Scientist: The target is an HTH ArsR-type domain-containing protein from candidate-phyla bacteria: MMIDMFKALAEENRLKIVELLSKGSLCVCEIEKKVKLPQNLVSHHLGVLKEAGIIENCRCGKNNYYSLNKNGLHNIIKALNKIGGNNEN

The starting design is a 91-residue minibinder: MSEALREIVKALQRAMTDPEAIDAALTALSILLGPEEEIEKQLKYLEERAENGNPDEKEVSKLVVNLARGNRKEFFRVRRELKRKMEEVEN

Backbone model:
């Protein structure tokens, strides 16, 4: 399940979208301008990232805004903490 | 857990809690856990972050780049090790 997130990240344009969203929420048109792809391709990539749990959309007025999924990020952090275990010898 | 993976996990833990380093951390995880076809492009991104990123970005990027560029057999062994550990913690 979490491994599938990193399959979704393994594409140049999707990594660029994640980079942009790490700095804040953006609407589809802003993402489109920044990655310089047609809207239908941007929408496809957003769908793949959303299905994988990496990003989420948030309604703000009439536009959909996208951001990194805080729950998904938290789950990654929890997994790393279990693996890295600071309290183990 | 191998020494290389232990160091990488510590760097990932720091980078995931730094909002400016999250993209480098996720890219590093994608290199370690994702399909092999995209590794080279992702490594080129981390090479840039290793030179130009903040301290948390530089730490995780240098470790992963050095592993991946250094010893290919060790790199793929670390990939398998991390994948197994991630599956174990997911139950």
């Amino acid at each position: 399940m979490m491994i599938d997130m990193f399959k979704a990240l393994a594409e140049e344009n999707r990594l660029k979208i994640v980079e942009l969203l790490s700095k804040g929420s953006l609407c589809v048109c802003e993402i489109e301008k920044k990655v310089k792809l047609p809207q239908n391709l941007v929408s496809h990539h957003l769908g793949v990232l959303k299905e994988a749990g990496i990003i989420e959309n948030c309604r703000c007025g009439k536009n959909n805004y996208y951001s990194l999924n805080k729950n998904g990020l938290h789950n990654i952090i929890k997994a790393l903490n279990k693996i890295g275990g600071n309290n183990e010898n | 857990m191998s020494e290389a993976l232990r160091e990488i996990v510590k760097a990932l833990q720091r980078a995931m809690t730094d909002p400016e380093a999250i993209d480098a951390a996720l890219t590093a995880l994608s290199i370690l856990l994702g399909p092999e076809e995209e590794i080279e492009k992702q490594l080129k991104y981390l090479e840039e972050r290793a030179e130009n990123g903040n301290p948390d970005e530089k730490e995780v990027s240098k470790l992963v780049v050095n592993l991946a560029r250094g010893n290919r057999k060790e790199f793929f062994r670390v990939r398998r090790e991390l994948k197994r550990k991630m599956e174990e913690v997911e139950n």

How does it sit?

Colleague: Its first, second and fifth helices cover a hydrophobic target surface including Met2, Phe6, Leu9, Leu73, Leu80 and Ile83. Its third helix reaches target Ala10, Glu12 and Leu15. Every structure and outcome here is a computed prediction, not a measurement.

Scientist: The first trial mutates binder Met1 to Ile, Leu12 to Ile and Gln13 to Tyr. What happens?

Colleague: The modelled interface deteriorates. Tyr13 reaches target Ile77 but gives up glutamine's hydrogen bond to Asn81, which may outweigh the added packing. The starting design stays.

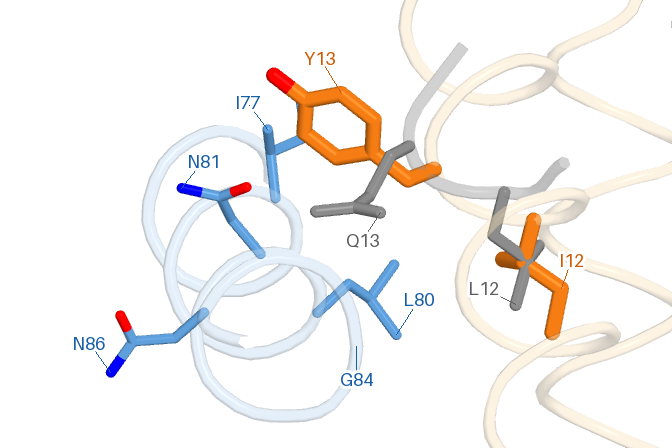
Gln13 to Tyr and Leu12 to Ile near target Ile77, Leu80 and Asn81, with old side chains gray, new ones orange and target residues blue. Here and below, any dashes link polar atoms that lie close in one sampled model; some don't hold up in repeat predictions, and the text doesn't count them.

Scientist: What about Asp23 to Ala, Leu29 to Met and Lys41 to Arg?

Colleague: Predicted affinity increases, making this the running best. Ala23 removes a negative charge beside target Glu19. Flexible Met29 extends beyond target Phe6 to Ile76 and Leu80, while Arg41 keeps the salt bridge to Glu12. Less repulsion and fuller packing could both contribute.

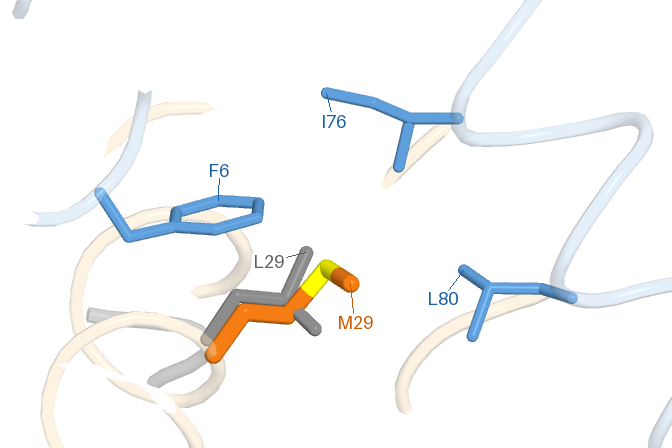
Leu29 to Met beside target Phe6, Ile76 and Leu80.

Scientist: And Lys10 to Arg, Arg49 to Tyr and Met86 to Phe?

Colleague: The modelled interface improves, and all three carry forward. Phe86 retains target Met2, Ala79 and Ile83 and adds Ile3 and Leu80, so its ring plausibly fills this hydrophobic patch better. Tyr49 only grazes target Glu19, and Arg10 makes no lasting contact.

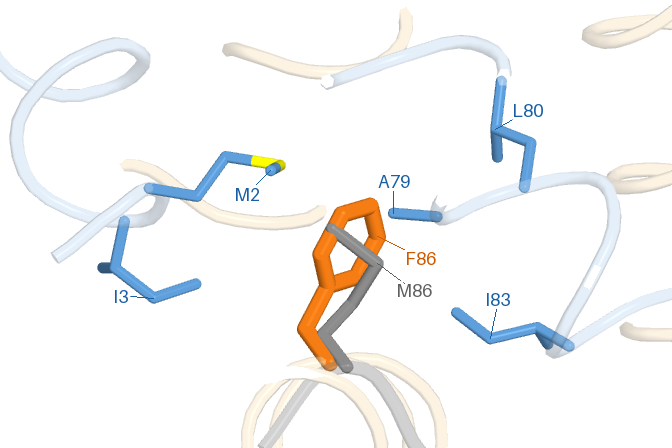
Met86 to Phe among target Met2, Ile3, Ala79, Leu80 and Ile83.

Scientist: Pro19 to Ser, Thr27 to Val and Tyr49 to Arg?

Colleague: Predicted affinity decreases. The mutated positions keep similar contacts, so the cause is unclear, though binder Val9 loses target Ile83 and binder Leu26 trades Leu9 for Leu73.

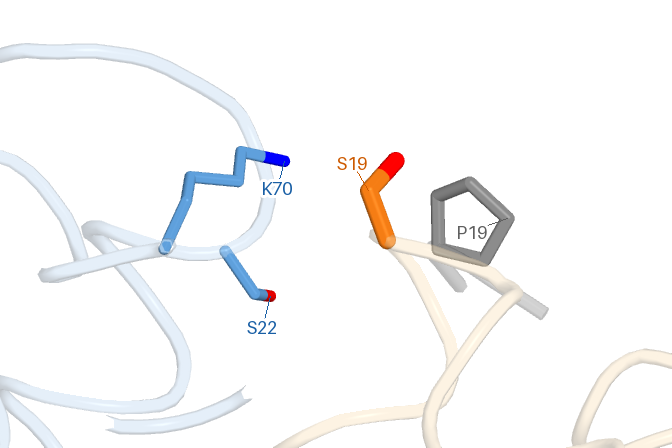
Pro19 to Ser with target Ser22 and Lys70.

Scientist: How do Leu12 to Pro, Phe86 to Met and Glu90 to Asp fare?

Colleague: They are predicted to destabilize the complex greatly. Pro12 hardly reaches target Leu80, and Met86 loses it. Proline may also distort the first helix. Asp90 preserves the hydrogen bond to target Met2's backbone.

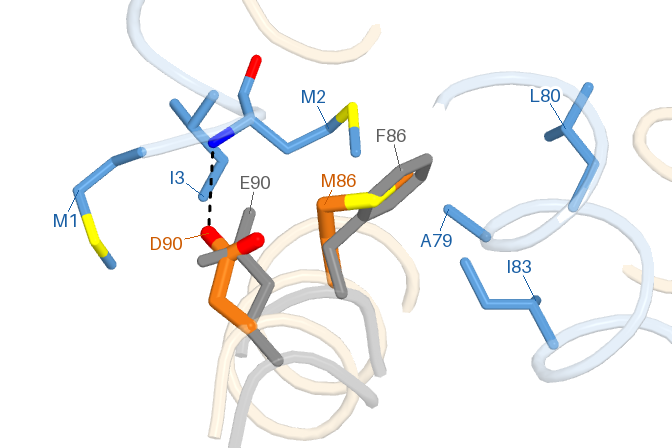
Phe86 to Met and Glu90 to Asp near target Met2, Ile3 and Leu80.

Scientist: Thr27 to Val, Val89 to His and Glu90 to Arg?

Colleague: The modelled interface deteriorates. In the fifth helix, His89 loses target Ala79, and Arg90 loses Met2, including the backbone hydrogen bond. Arginine cannot replace a carboxylate as an acceptor, which may matter.

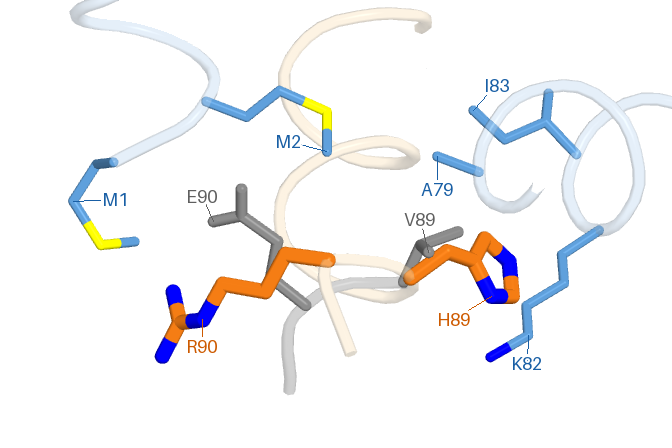
Val89 to His and Glu90 to Arg near target Met2, Ala79 and Lys82.

Scientist: Ala23 to Lys, Ser30 to Phe and Gln42 to Arg?

Colleague: Predicted affinity decreases sharply, despite Lys23 forming a salt bridge with target Glu19 and Arg42 hydrogen bonding to Ala10's backbone. Phe30 meets target Phe6 and Ala10 instead of Leu9. Its bulk may displace the second helix, where other contacts disappear.

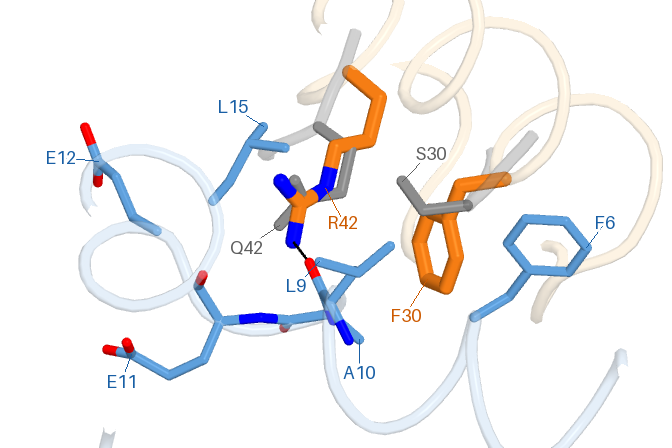
Gln42 to Arg and Ser30 to Phe near target Phe6, Leu9 and Ala10.

Scientist: What of Gln42 to Arg, Tyr45 to Met and Leu82 to Phe?

Colleague: The modelled interface deteriorates badly. Arg42 adds target Leu15 and Phe82 adds Leu80, but Met45 lacks the hydroxyl for tyrosine's hydrogen bond to Glu19. That loss is one possible cause.

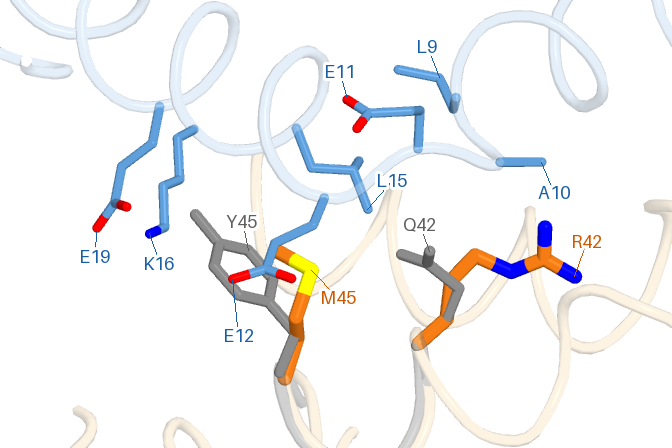
Gln42 to Arg and Tyr45 to Met near target Ala10, Leu15 and Glu19.

Scientist: Ala23 to Asn, Gln42 to Leu and Glu90 to Leu?

Colleague: This set is predicted to destabilize the complex. Asn23 and Leu42 keep their target partners, Glu19 and Ala10. Leu90 loses target Met1 and the hydrogen bond to Met2, again suggesting a role for the carboxylate.

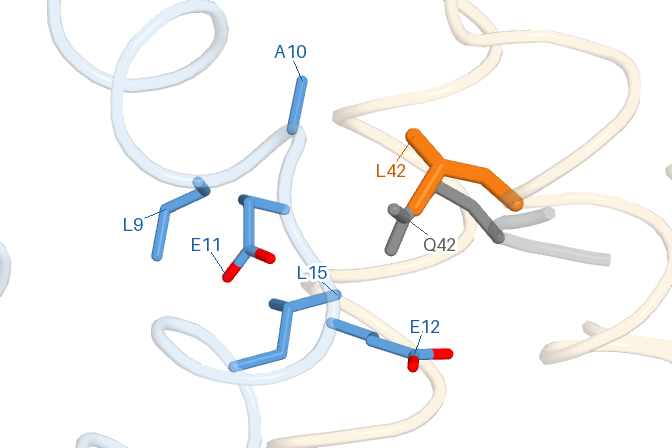
Gln42 to Leu near target Ala10 and Glu11.

Scientist: Val9 to Pro, Met29 to Ala and Glu38 to Lys?

Colleague: Predicted affinity decreases. Ala29 falls short of target Ile76 and Leu80, probably leaving a gap. Pro9 still meets target Ile83 but may strain its helix, and Lys38 stays against Ala10.

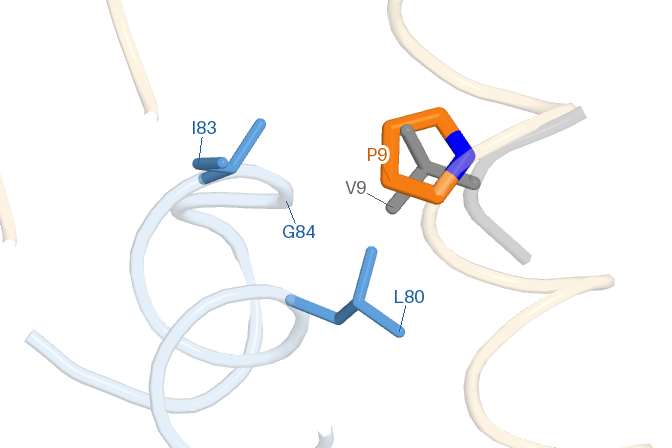
Val9 to Pro near target Leu80, Ile83 and Gly84.

Scientist: Leu26 to Gln, Thr27 to Ser and Leu33 to Gln?

Colleague: The modelled interface deteriorates severely, and the binder cannot be placed reliably. These second-helix positions cover target Leu9, Leu15, Ile3 and Phe6 in the running best. More polar side chains presumably suit that greasy surface poorly.

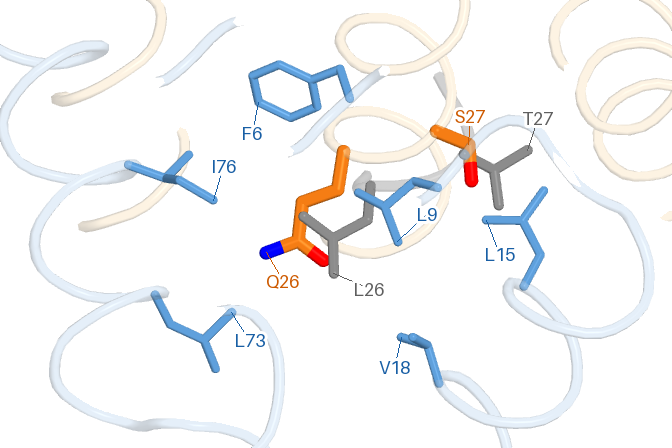
Leu26 to Gln and Thr27 to Ser, overlaid on the earlier pose near target Phe6, Leu9 and Leu15.

Scientist: Met16 to Tyr, Met29 to Val and Gln42 to Arg?

Colleague: Predicted affinity decreases steeply. Tyr16 gains target Leu80, but short Val29 loses both Ile76 and Leu80. Arg42 moves from target Ala10 to Glu12 and Leu15. Each trial containing Arg42 fares badly, although none isolates it.

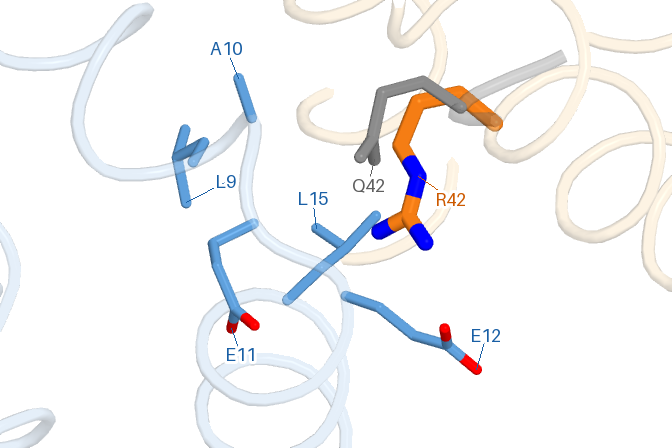
Gln42 to Arg near target Ala10, Glu12 and Leu15.

Scientist: Ser30 to Glu, Tyr49 to Glu and Phe86 to Tyr?

Colleague: These are predicted to destabilize the complex severely, leaving its arrangement uncertain. Judging from the running best, Glu30 would put charge against target Leu9, Glu49 could repel Glu19, and Tyr86 would bring a hydroxyl into a hydrophobic patch.

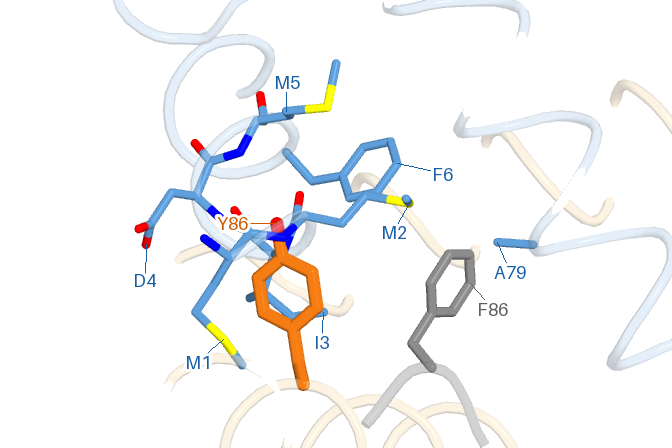
Phe86 to Tyr, overlaid on the earlier pose near target Met2, Ile3 and Ala79.

Scientist: How about Val9 to Ser, Leu12 to Tyr and Leu33 to Met?

Colleague: The modelled interface deteriorates greatly. Ser9 loses target Ile83, and Met33 loses Ile3. Tyr12 spreads from target Leu80 onto Ile76 and Ile77, perhaps crowding binder Met16, which loses Ile76.

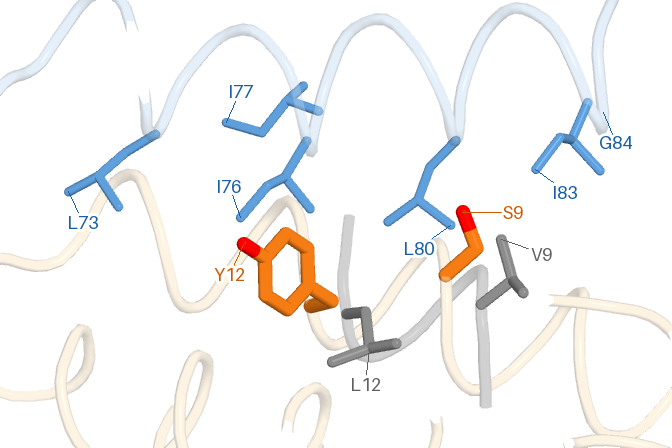
Leu12 to Tyr and Val9 to Ser near target Ile76, Ile77, Leu80 and Ile83.

Scientist: Ile22 to Met, Leu33 to Ala and Gly34 to Glu?

Colleague: Predicted affinity decreases substantially. Met22 keeps target Leu73, but Ala33 no longer reaches Ile3. Glu34 only brushes target Lys7, which binder Pro35 loses, so replacing the flexible glycine may disturb this loop.

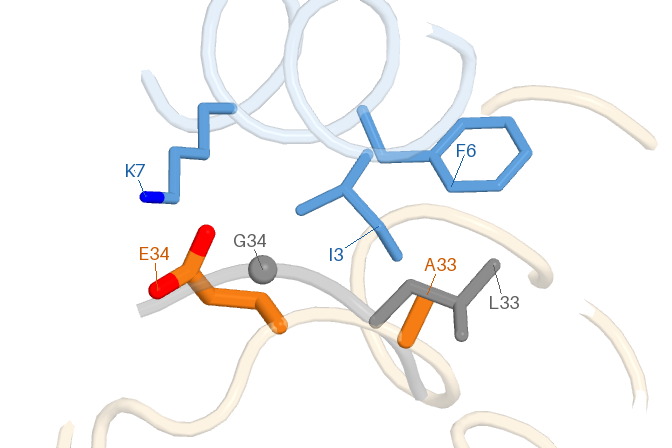
Leu33 to Ala and Gly34 to Glu near target Ile3, Phe6 and Lys7.

Scientist: Val9 to Ala, Leu33 to Gly and Tyr45 to Glu?

Colleague: The modelled interface deteriorates drastically, with no dependable placement. The smaller residues would strip packing from target Ile83, Ile3 and Phe6, while Glu45 would replace a hydrogen bond to Glu19 with likely repulsion.

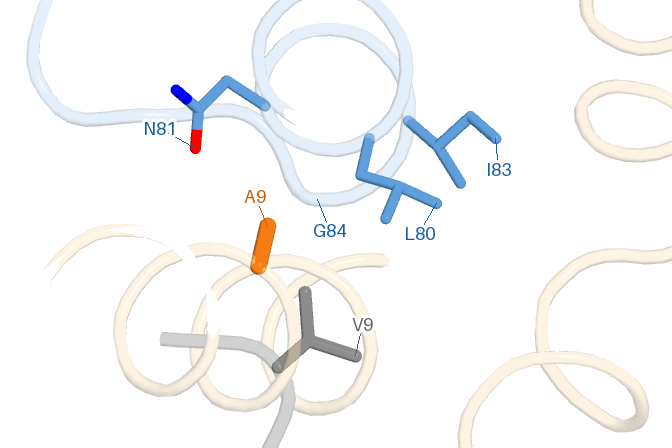
Val9 to Ala near target Leu80 and Ile83.

Scientist: Thr17 to Arg, Glu38 to Lys and Gln42 to Leu?

Colleague: This combination is predicted to stabilize the complex and becomes the running best. Leu42 adds target Glu11 to its Ala10 contact, and Arg17 comes lightly against Asn81 and Asn86. Lys38 stays on target Ala10, where positive charge may suit nearby Glu11 and Glu12. Lys38 and Leu42 each appear in earlier losing sets, so a combination's outcome cannot settle one mutation's worth.

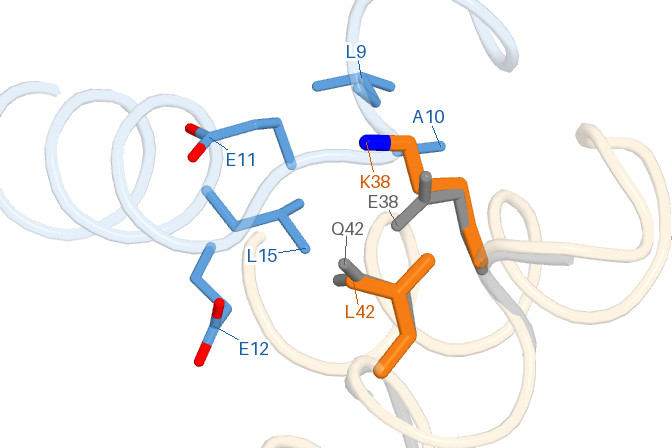
Gln42 to Leu and Glu38 to Lys near target Ala10, Glu11 and Glu12.

Scientist: Thr27 to Tyr, Met29 to Leu and Gly34 to Met?

Colleague: Predicted affinity decreases dramatically, and no trustworthy pose emerges. Tyr27 might crowd target Leu15, Leu29 might give up Ile76 and Leu80, and Met34 might constrain the loop.

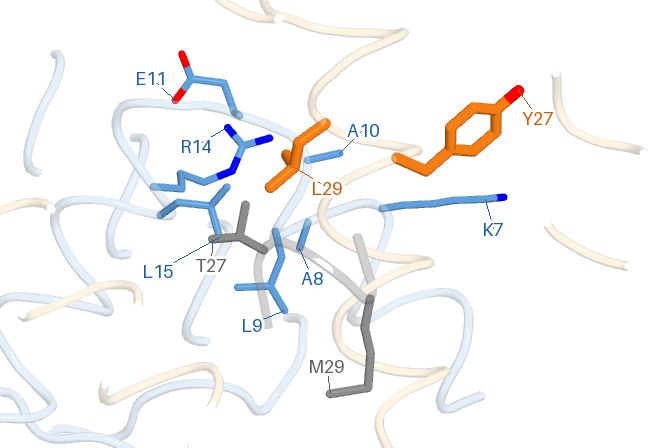
Met29 to Leu and Thr27 to Tyr, overlaid on the earlier pose near target Leu9, Arg14 and Leu15.

Scientist: Which design is best overall?

Colleague: The one combining the second, third and seventeenth trials. Its confidently modelled interface improves greatly on the start: MSEALREIVRALQRAMRDPEAIAAALTAMSILLGPEEKIERLLKYLEEYAENGNPDEKEVSKLVVNLARGNRKEFFRVRRELKRKFEEVEN

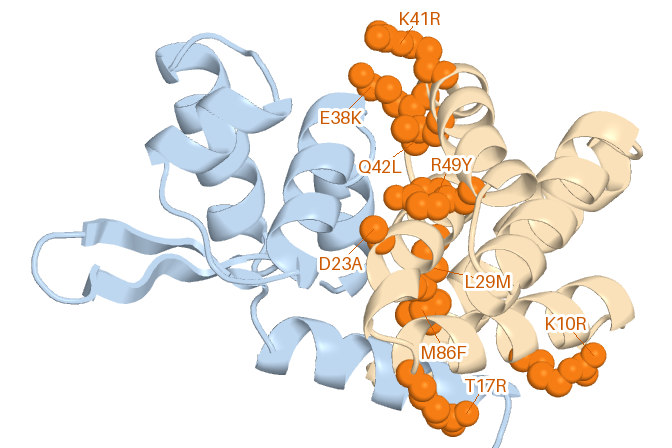
The final complex, with the target pale blue, the binder pale orange and side chains differing from the start as orange spheres.

Scientist: So what does this target want?

Colleague: The predictions favor well-fitted hydrophobic side chains. Binder Val9, Leu12 and Met16 cover target Ile83, Leu80 and Ile76. Binder Leu26 and Leu33 cover target Leu9, Ile3 and Phe6, while long Met29 and aromatic Phe86 both reach Leu80.

Around that core, they favor hydrogen bonding from binder Gln13 to target Asn81 and from binder Glu90 to target Met2's backbone. The target's acidic side suits Lys38, Arg41 and Leu42 near Glu11 and Glu12, with neutral Ala23, Tyr45 and Tyr49 near Glu19.

With the caution that every mutation comes in a group, they argue against shrinking the core side chains or making them polar, putting proline in the first helix, enlarging Ser30 or Gly34, placing arginine at binder position 42, and facing target Glu19 with negative charge.